Client: The target is a structural protein from unclassified Caudoviricetes.

Target sequence: MALSYTTAIRNDMLALVATAVDVGPAASRLRIYGGVRPTIDGAPTTLLAELNMSDPSFDAPANGQMSANAISPETATPNSGTATWFRIVDGNGNTVVDGDVGLPGSGAELELGDVNILQNQEVRISSMTITEGNP

Starting minibinder: QYLFYASPSNFRFPPLNEENLYERLAFLLDLWRRLRENGELSEEVDRALRALFRFFEEELERFERERAA

Modelled complex:
């Protein structure tokens, strides 16, 4: 059964996420990992890239959608591997959101043009949009 | 060596349904607790959270009525 809910509710859910990501004095971070995605409380696997987000991390939600402000590239990846999942942490390093990583068309929450990451490489995200599902 | 991973990324929360509604509520409650502990509960955030909790309460009650019918 699909739920119907208003654009205002969708925007409020996104704003809550964005507010949580912005907590703390340090930059919030997008961390890209390989291996098997853990349960929500599970220890992270091998870190492949870590990218600083802006503050504020996202533009204001509108129409059930919000877009990340500029994400600083990772300039020297710590490890090689195939990217399979990601974590967004707040300024204190606390997890806000986990999701799957995949190629375009995979249906993963974060779709990257290439998932094969080599150590000591530059990784950048040109744009990232978070959408609260359509009724 | 340099390797660019320039791509548009589109992160989507799944649409809410009966199966994932409790998980989404648990997520929101955890965020509310963290925001409260960190002093980030402005009047505007609190108002938004109250609206979200009312929405979820009504949807959970509707699902329980439909299941009992």
């Amino acid at each position: 059964m699909a739920l119907s809910y208003t654009t205002a509710i969708r925007n409020d859910m996104l704003a809550l996420v964005a507010t949580a990501v912005d907590v703390g004095p340090a930059a919030s971070r997008l961390r890209i990992y390989g291996g098997v995605r853990p349960t929500i409380d599970g220890a992270p696997t091998t870190l492949l890239a870590e990218l600083n987000m802006s503050d504020p991390s996202f533009d204001a939600p509108a129409n059930g959608q919000m877009s990340a402000n500029a994400i600083s590239p990772e300039t020297a990846t710590p490890n090689s591997g195939t990217a399979t999942w990601f974590r967004i942490v707040d300024g204190n390093g606390n997890t806000v959101v986990d999701g799957d990583v995949g190629l375009p068309g995979s249906g993963a929450e974060l779709e990257l043009g290439d998932v094969n990451i080599l150590q000591n490489q530059e990784v950048r995200i040109s744009s990232m949009t978070i959408t609260e599902g359509n009724p | 060596q340099y390797l660019f991973y320039a791509s548009p990324s589109n992160f989507r929360f799944p649409p809410l349904n009966e199966e994932n509604l409790y998980e989404r509520l648990a997520f929101l409650l955890d965020l509310w607790r963290r925001l409260r502990e960190n002093g980030e509960l402005s009047e505007e955030v609190d108002r938004a959270l109250r609206a979200l909790f009312r929405f979820f309460e009504e949807e959970l009650e509707r699902f329980e009525r439909e299941r009992a019918a």

Consultant: Every structure here, and every gain, loss or lack of change in binding, is computed rather than measured.

Client: In the binder, R24 forms a salt bridge with target E132, R34 hydrogen-bonds to the backbone of target T95, and L52 rests against target I9, D12 and M13. Which direction does predicted binding move with R24N, R34N and L52S?

Consultant: Sharply downward. The variant has no reliable bound position. Losing two charges and a hydrophobic contact could each matter, but their effects can't be separated. The starting design remains the template, the best design so far, on which each variant is built.

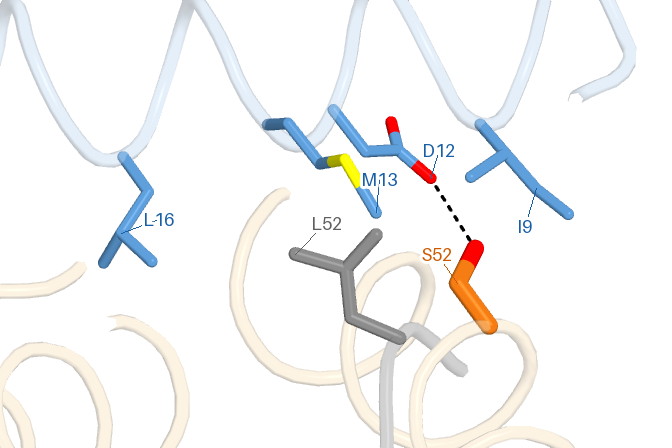
Binder L52S near target I9, D12, M13 and L16, with the old side chain gray, the new one orange and target residues blue. These views use one predicted model apiece and draw its polar contacts as dashes; the text counts only contacts that most of the models share.

Client: Binder F11 nestles among target F86, V97, E109 and I130, while binder P14 grazes target E132 and G133. Are F11Y and P14Y likely to harm binding?

Consultant: Yes, likely harmful. No convincing complex emerges. A hydroxyl may be unwelcome in F11's largely hydrophobic pocket, though replacing the proline could also be responsible.

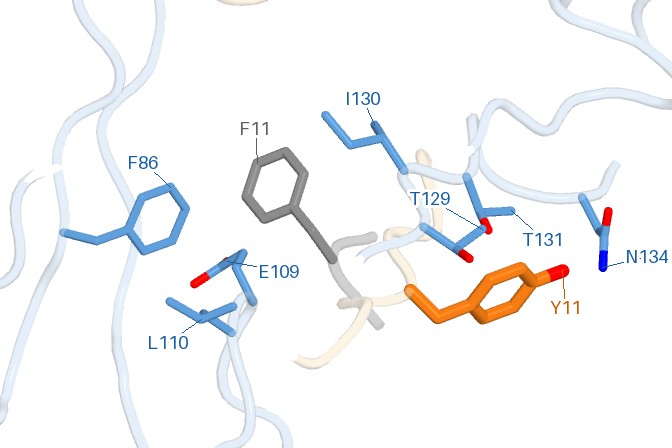
Binder F11Y, overlaid on the template's pose, near target F86, E109 and I130.

Client: Binder A6 lightly touches target R124 and S126, and binder R24 pairs with target E132. Do A6M and R24N make a better or a worse binder?

Consultant: A much worse one, by prediction, with its placement uncertain. Both variants with R24N fare badly, which suggests the salt bridge matters, although neither isolates it.

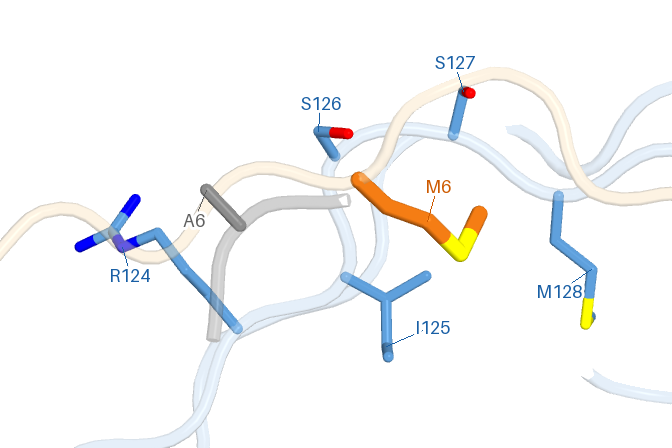
Binder A6M, overlaid on the template's pose, beside target R124 through M128.

Client: Binder F4 lies against target E122, and binder F11 fills the pocket by target F86 and I130. Do F4L and F11R tend to improve or spoil binding?

Consultant: They are predicted to spoil it. There is no dependable pose to interpret, but burying arginine's charge in place of an aromatic ring is plausibly costly.

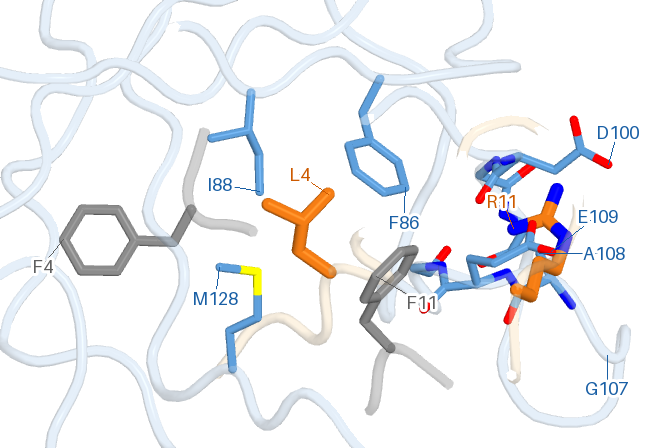
Binder F4L and F11R, overlaid on the template's pose, with target F86, E109 and L110.

Client: Binder Y2 bonds through its backbone to target Q121. Binder E18 and R62 brush target M1, with R62 also near target L3. Where does binding go with Y2H, E18W and R62F?

Consultant: Downward, in the prediction. The docking becomes uncertain, and these few original contacts don't explain why.

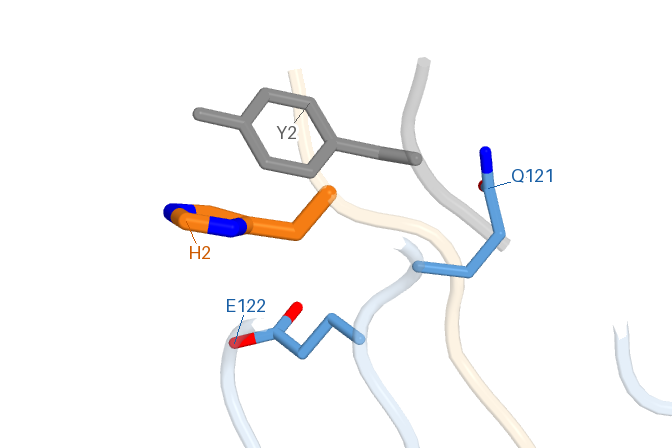
Binder Y2H near target Q121 and E122.

Client: Binder S9 touches target L110, hydrogen-bonds to target E111's backbone and pairs as a strand with target S127 and T129. Binder L28 meets target L16. Are S9G and L28Y likely to be harmful?

Consultant: No, likely beneficial, and this variant becomes the template. G9 keeps the strand pairing, while Y28 covers target M13 and L16 and hydrogen-bonds to target E132. Binder R12 gains a backbone bond to target E109, though a few contacts elsewhere go. The larger ring may fill the space against the target helix better, but either mutation could account for the gain.

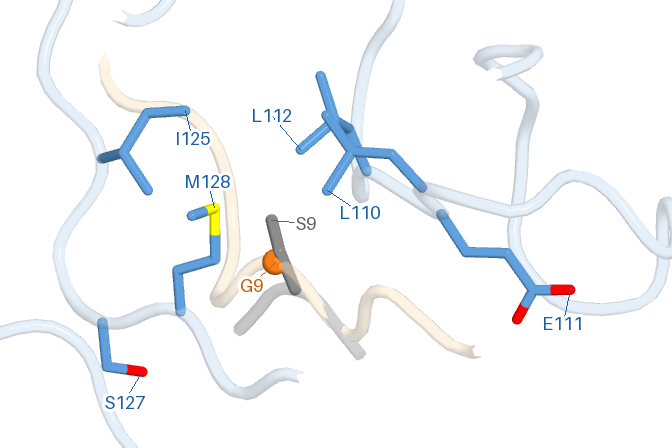
Binder S9G near target L110, E111 and S127.

Client: Binder L52 now leans on target M13, while binder E23 and E43 have no lasting target contacts. Is the binder better or worse with E23P, E43A and L52V?

Consultant: It is predicted to be far better, so all three enter the template. V52 fits against target D12, M13 and L16, and binder F13 and P15 gain contacts at the target's C-terminus. A compact hydrophobic residue may let the helix seat more snugly. P23 and A43 stay off the target, but could contribute through the binder's shape or reduced negative charge.

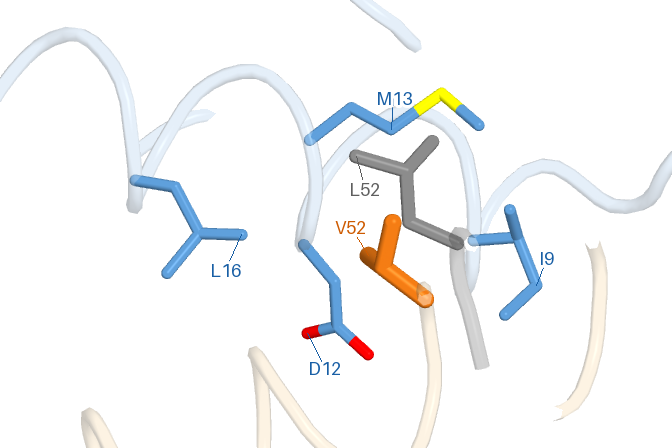
Binder L52V near target I9, D12, M13 and L16.

Client: Binder R24 still pairs with target E132, and binder E44 sits near the similarly charged target D12. Which way do R24Y and E44A move binding?

Consultant: Downward, as modelled. Y24 hardly reaches target E132, and A44 makes no stable contact. Losing the salt bridge probably outweighs any relief from repulsion.

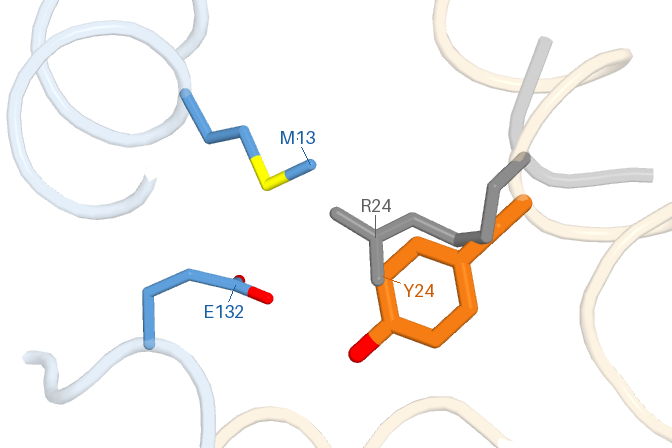
Binder R24Y near target M13 and E132.

Client: Binder A6 contacts target R124. Binder L16 lies against target L3 and Y5, bonding backbone to backbone with that L3. Are A6W and L16D likely to hurt?

Consultant: Yes, they likely do. W6 spreads over target L112 and I125 through M128, but D16 trades the leucine's contacts for a hydrogen bond to target N134. Binder F13 also leaves target L14 and V17. The added tryptophan surface apparently can't make up for those losses.

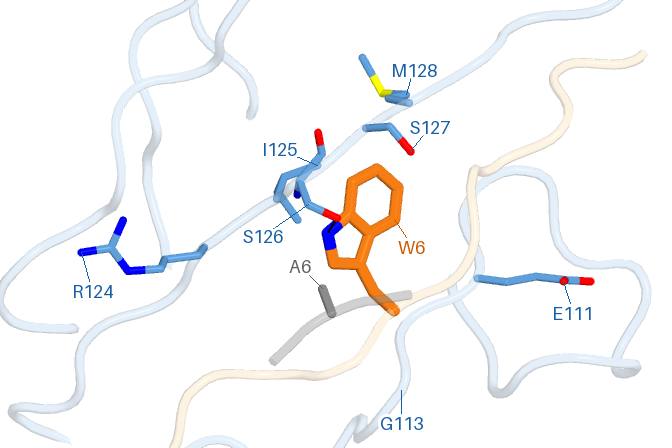
Binder A6W beside target R124 through M128.

Client: Binder N17 skims target M1, A2 and L3, and binder F56 presses on target M13. Do N17D and F56Y give a better or a worse binder?

Consultant: A worse one is expected. Both new residues keep much the same contacts, and binder Y28 and V52 even add some, so the contacts don't account for the decline.

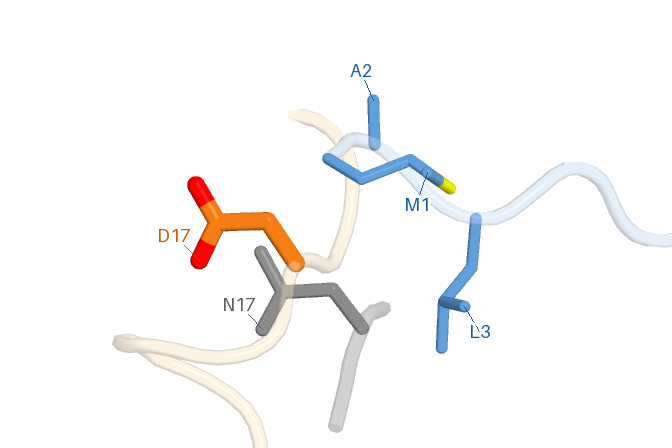
Binder N17D near target M1, A2 and L3.

Client: Binder G9 pairs with target S127 and T129, and binder N10 hydrogen-bonds to target E109 and T129. Do G9H and N10V improve or spoil binding?

Consultant: The prediction is that they spoil it. H9 gains contacts with target L110, E111 and L112 but drops the bond to target S127, and V10 loses the asparagine's hydrogen bonds. Disturbed strand pairing may be the cost, despite new backbone bonds from binder F4.

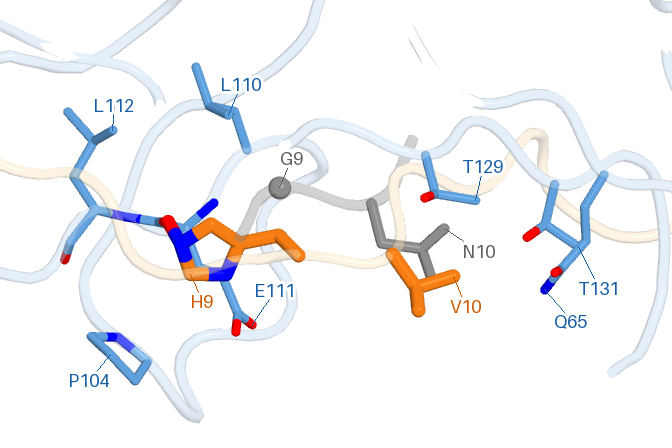
Binder G9H and N10V near target L110, E111, L112 and T129.

Client: Binder V52 sits against target D12, M13 and L16, and binder F55 against target Y5, I9 and M13. Which direction does binding take with V52Y and F55T?

Consultant: Predicted binding falls steeply. Y52 rests only on target I9, and T55 has no persistent contact. Tyrosine is probably too bulky for one site and threonine too small and polar for the other.

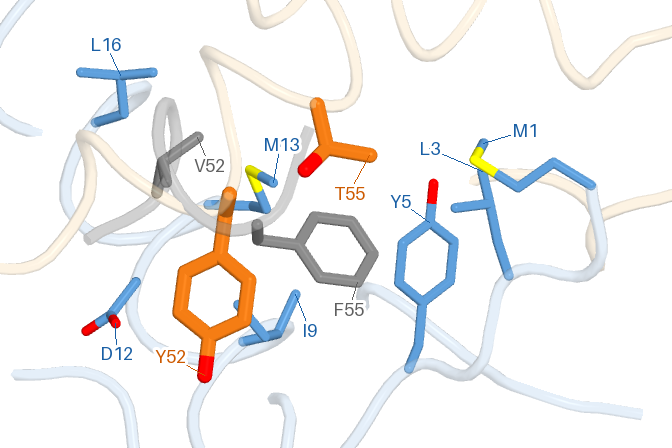
Binder V52Y and F55T near target Y5, I9, D12 and M13.

Client: Binder F27 touches target V17, binder R47 forms a salt bridge with target D12, and binder L49 meets target L16. Are F27L, R47F and L49F likely to be harmful?

Consultant: Yes, likely very harmful. F49 still meets target L16, but L27 only grazes target V96 and F47 disengages. Binder R34 also loses its salt bridge with target D90. Lost charge pairs and thinner packing may both contribute.

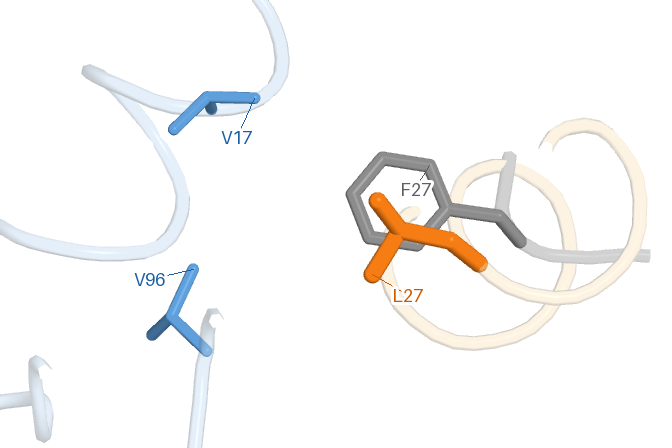
Binder F27L near target V17 and V96.

Client: Binder S7 hydrogen-bonds to target E111's backbone, binder R12 lies loosely by target T131 and its neighbours, and binder F27 covers target V17. Is the binder better or worse with S7W, R12L and F27L?

Consultant: Worse, as computed. W7 contacts target L112 and G113, L12 contacts target T131, and L27 again leaves target V17. The new packing seems not to replace the serine's hydrogen bond and the aromatic contact.

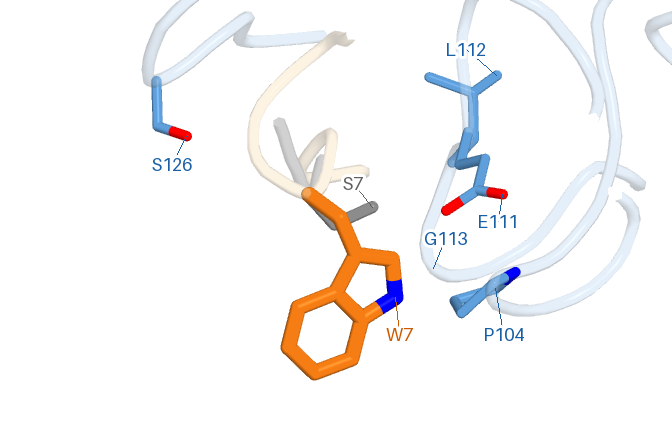
Binder S7W near target E111, L112 and G113.

Client: Binder F13 is tucked among target L14, V17, V97, I130 and E132. Binder Y28 covers target M13 and L16, and binder L35 covers target T19 and A20. Do F13Y, Y28V and L35N tend to improve or spoil binding?

Consultant: They are expected to spoil it badly. Y13 keeps its backbone bonds but loses target L14 and V97, while V28 and N35 scarcely reach the target. Hydrophobic packing thins at all three sites, which probably explains the large drop.

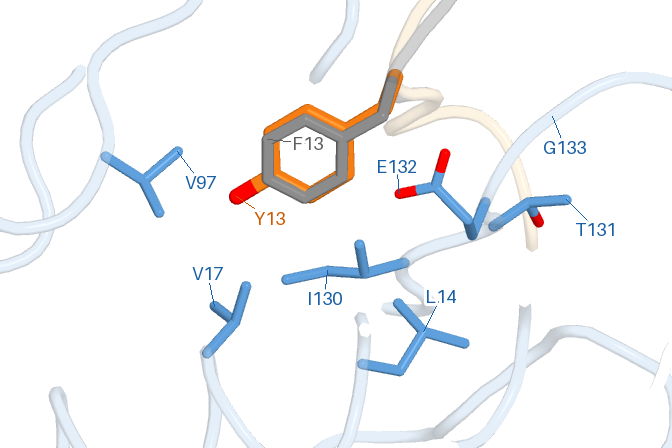
Binder F13Y near target L14, V17, V97 and I130.

Client: Binder Q1 and L3 brush target Q121 and E122 respectively, and binder L16 holds target L3 and Y5. Which way does binding move with Q1H, L3Y and L16W?

Consultant: Downward, by prediction. H1 and Y3 offer little contact. W16 keeps the packing and adds target M13, but loses the backbone bond to target L3, while binder F13 and P15 let go of target G133. The bulky ring may displace the loop.

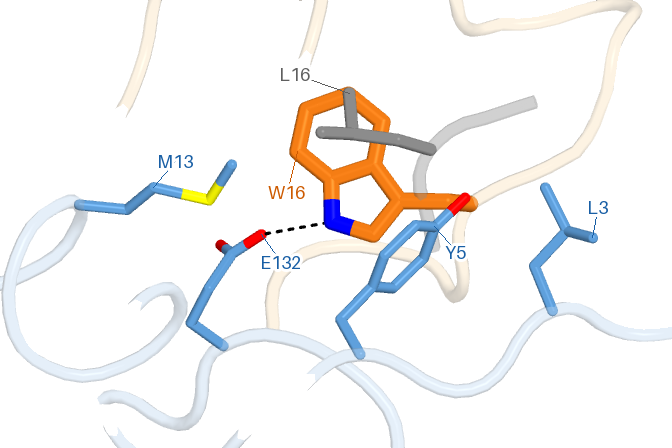
Binder L16W near target L3, Y5 and M13.

Client: Binder A6 rests on target R124, and binder E59 on target L3. Are A6G and E59A likely to harm binding?

Consultant: No, likely neutral, and the template is unchanged. G6 makes a backbone hydrogen bond to target S126, while A59 only just reaches target L3. Neither original side chain appears essential, though small effects could cancel.

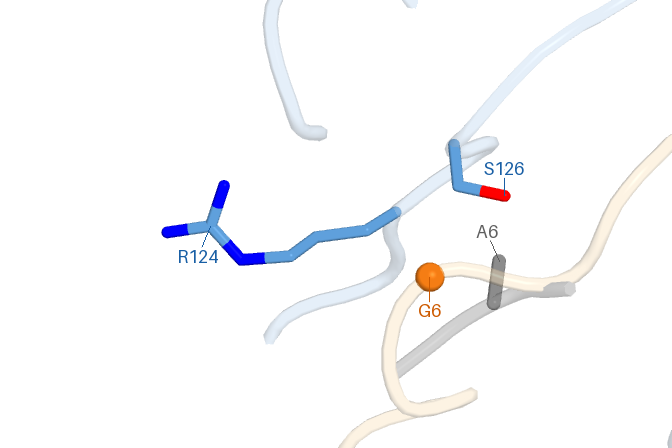
Binder A6G near target R124 and S126, with the template overlaid on the variant's pose.

Client: Binder P15 lies against target G133 and N134, and binder N17 skims target M1, A2 and L3. Do P15E and N17T make a better or a worse binder?

Consultant: A better one, in the prediction, and both are kept. E15 retains the proline's partners, forms a salt bridge with target R10 and hydrogen-bonds to target Y5 and the backbone of target N134. T17 settles on target M1 and A2. Together they plausibly fasten the loop to both ends of the target chain.

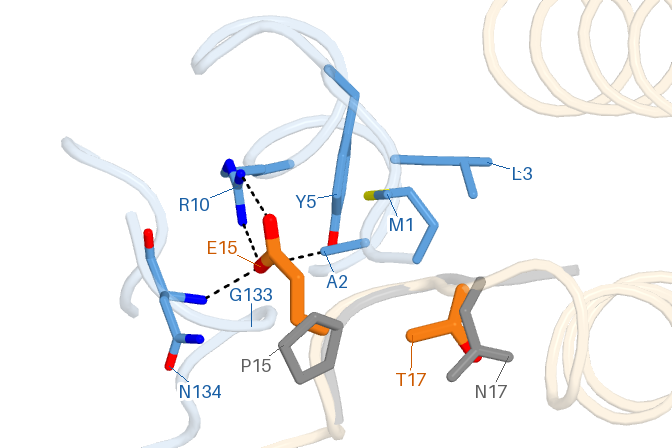
Binder P15E and N17T near target M1, A2, Y5, R10, G133 and N134.

Client: Which design is best overall?

Consultant: The variant with P15E and N17T, which also carries S9G, E23P, L28Y, E43A and L52V and is predicted to bind far better than the start.

Its sequence is: QYLFYASPGNFRFPELTEENLYPRLAFYLDLWRRLRENGELSAEVDRALRAVFRFFEEELERFERERAA

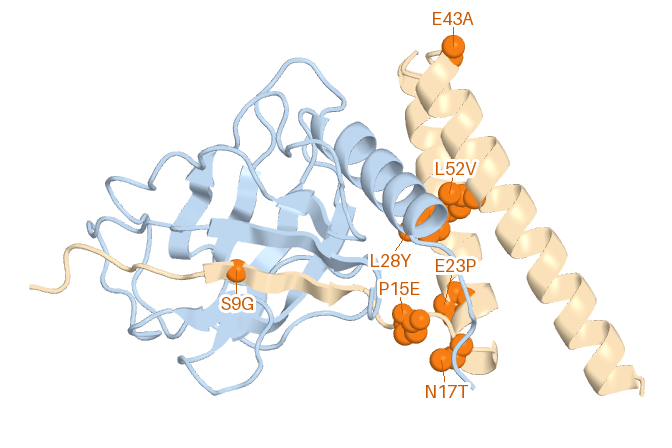
The whole final complex, with the target pale blue, the binder pale orange and side chains that differ from the start as orange spheres.

Client: What does this target want from a binder?

Consultant: The predictions favor a binder strand, positions 9 to 13, paired with the backbone of target S127 through G133. Glycine suits 9, hydrogen-bonding side chains suit 7 and 10, and phenylalanines fill the hydrophobic pockets at 11 and 13. In the following loop, they favor glutamate at 15 facing target R10, leucine at 16 and threonine at 17.

On the binder's helices, they favor aromatic F27, Y28 and F55, aliphatic L35 and a compact V52 along the target helix from I9 to A20. Around that patch, binder R24, R34 and R47 pair with target E132, D90 and D12 respectively.

They disfavor removing those arginines, adding polarity at binder 11 or 13, shrinking 27, 28, 35 or 55, and placing aspartate or tryptophan at 16 or serine or tyrosine at 52. Because every variant combines mutations, each single-position preference remains an inference.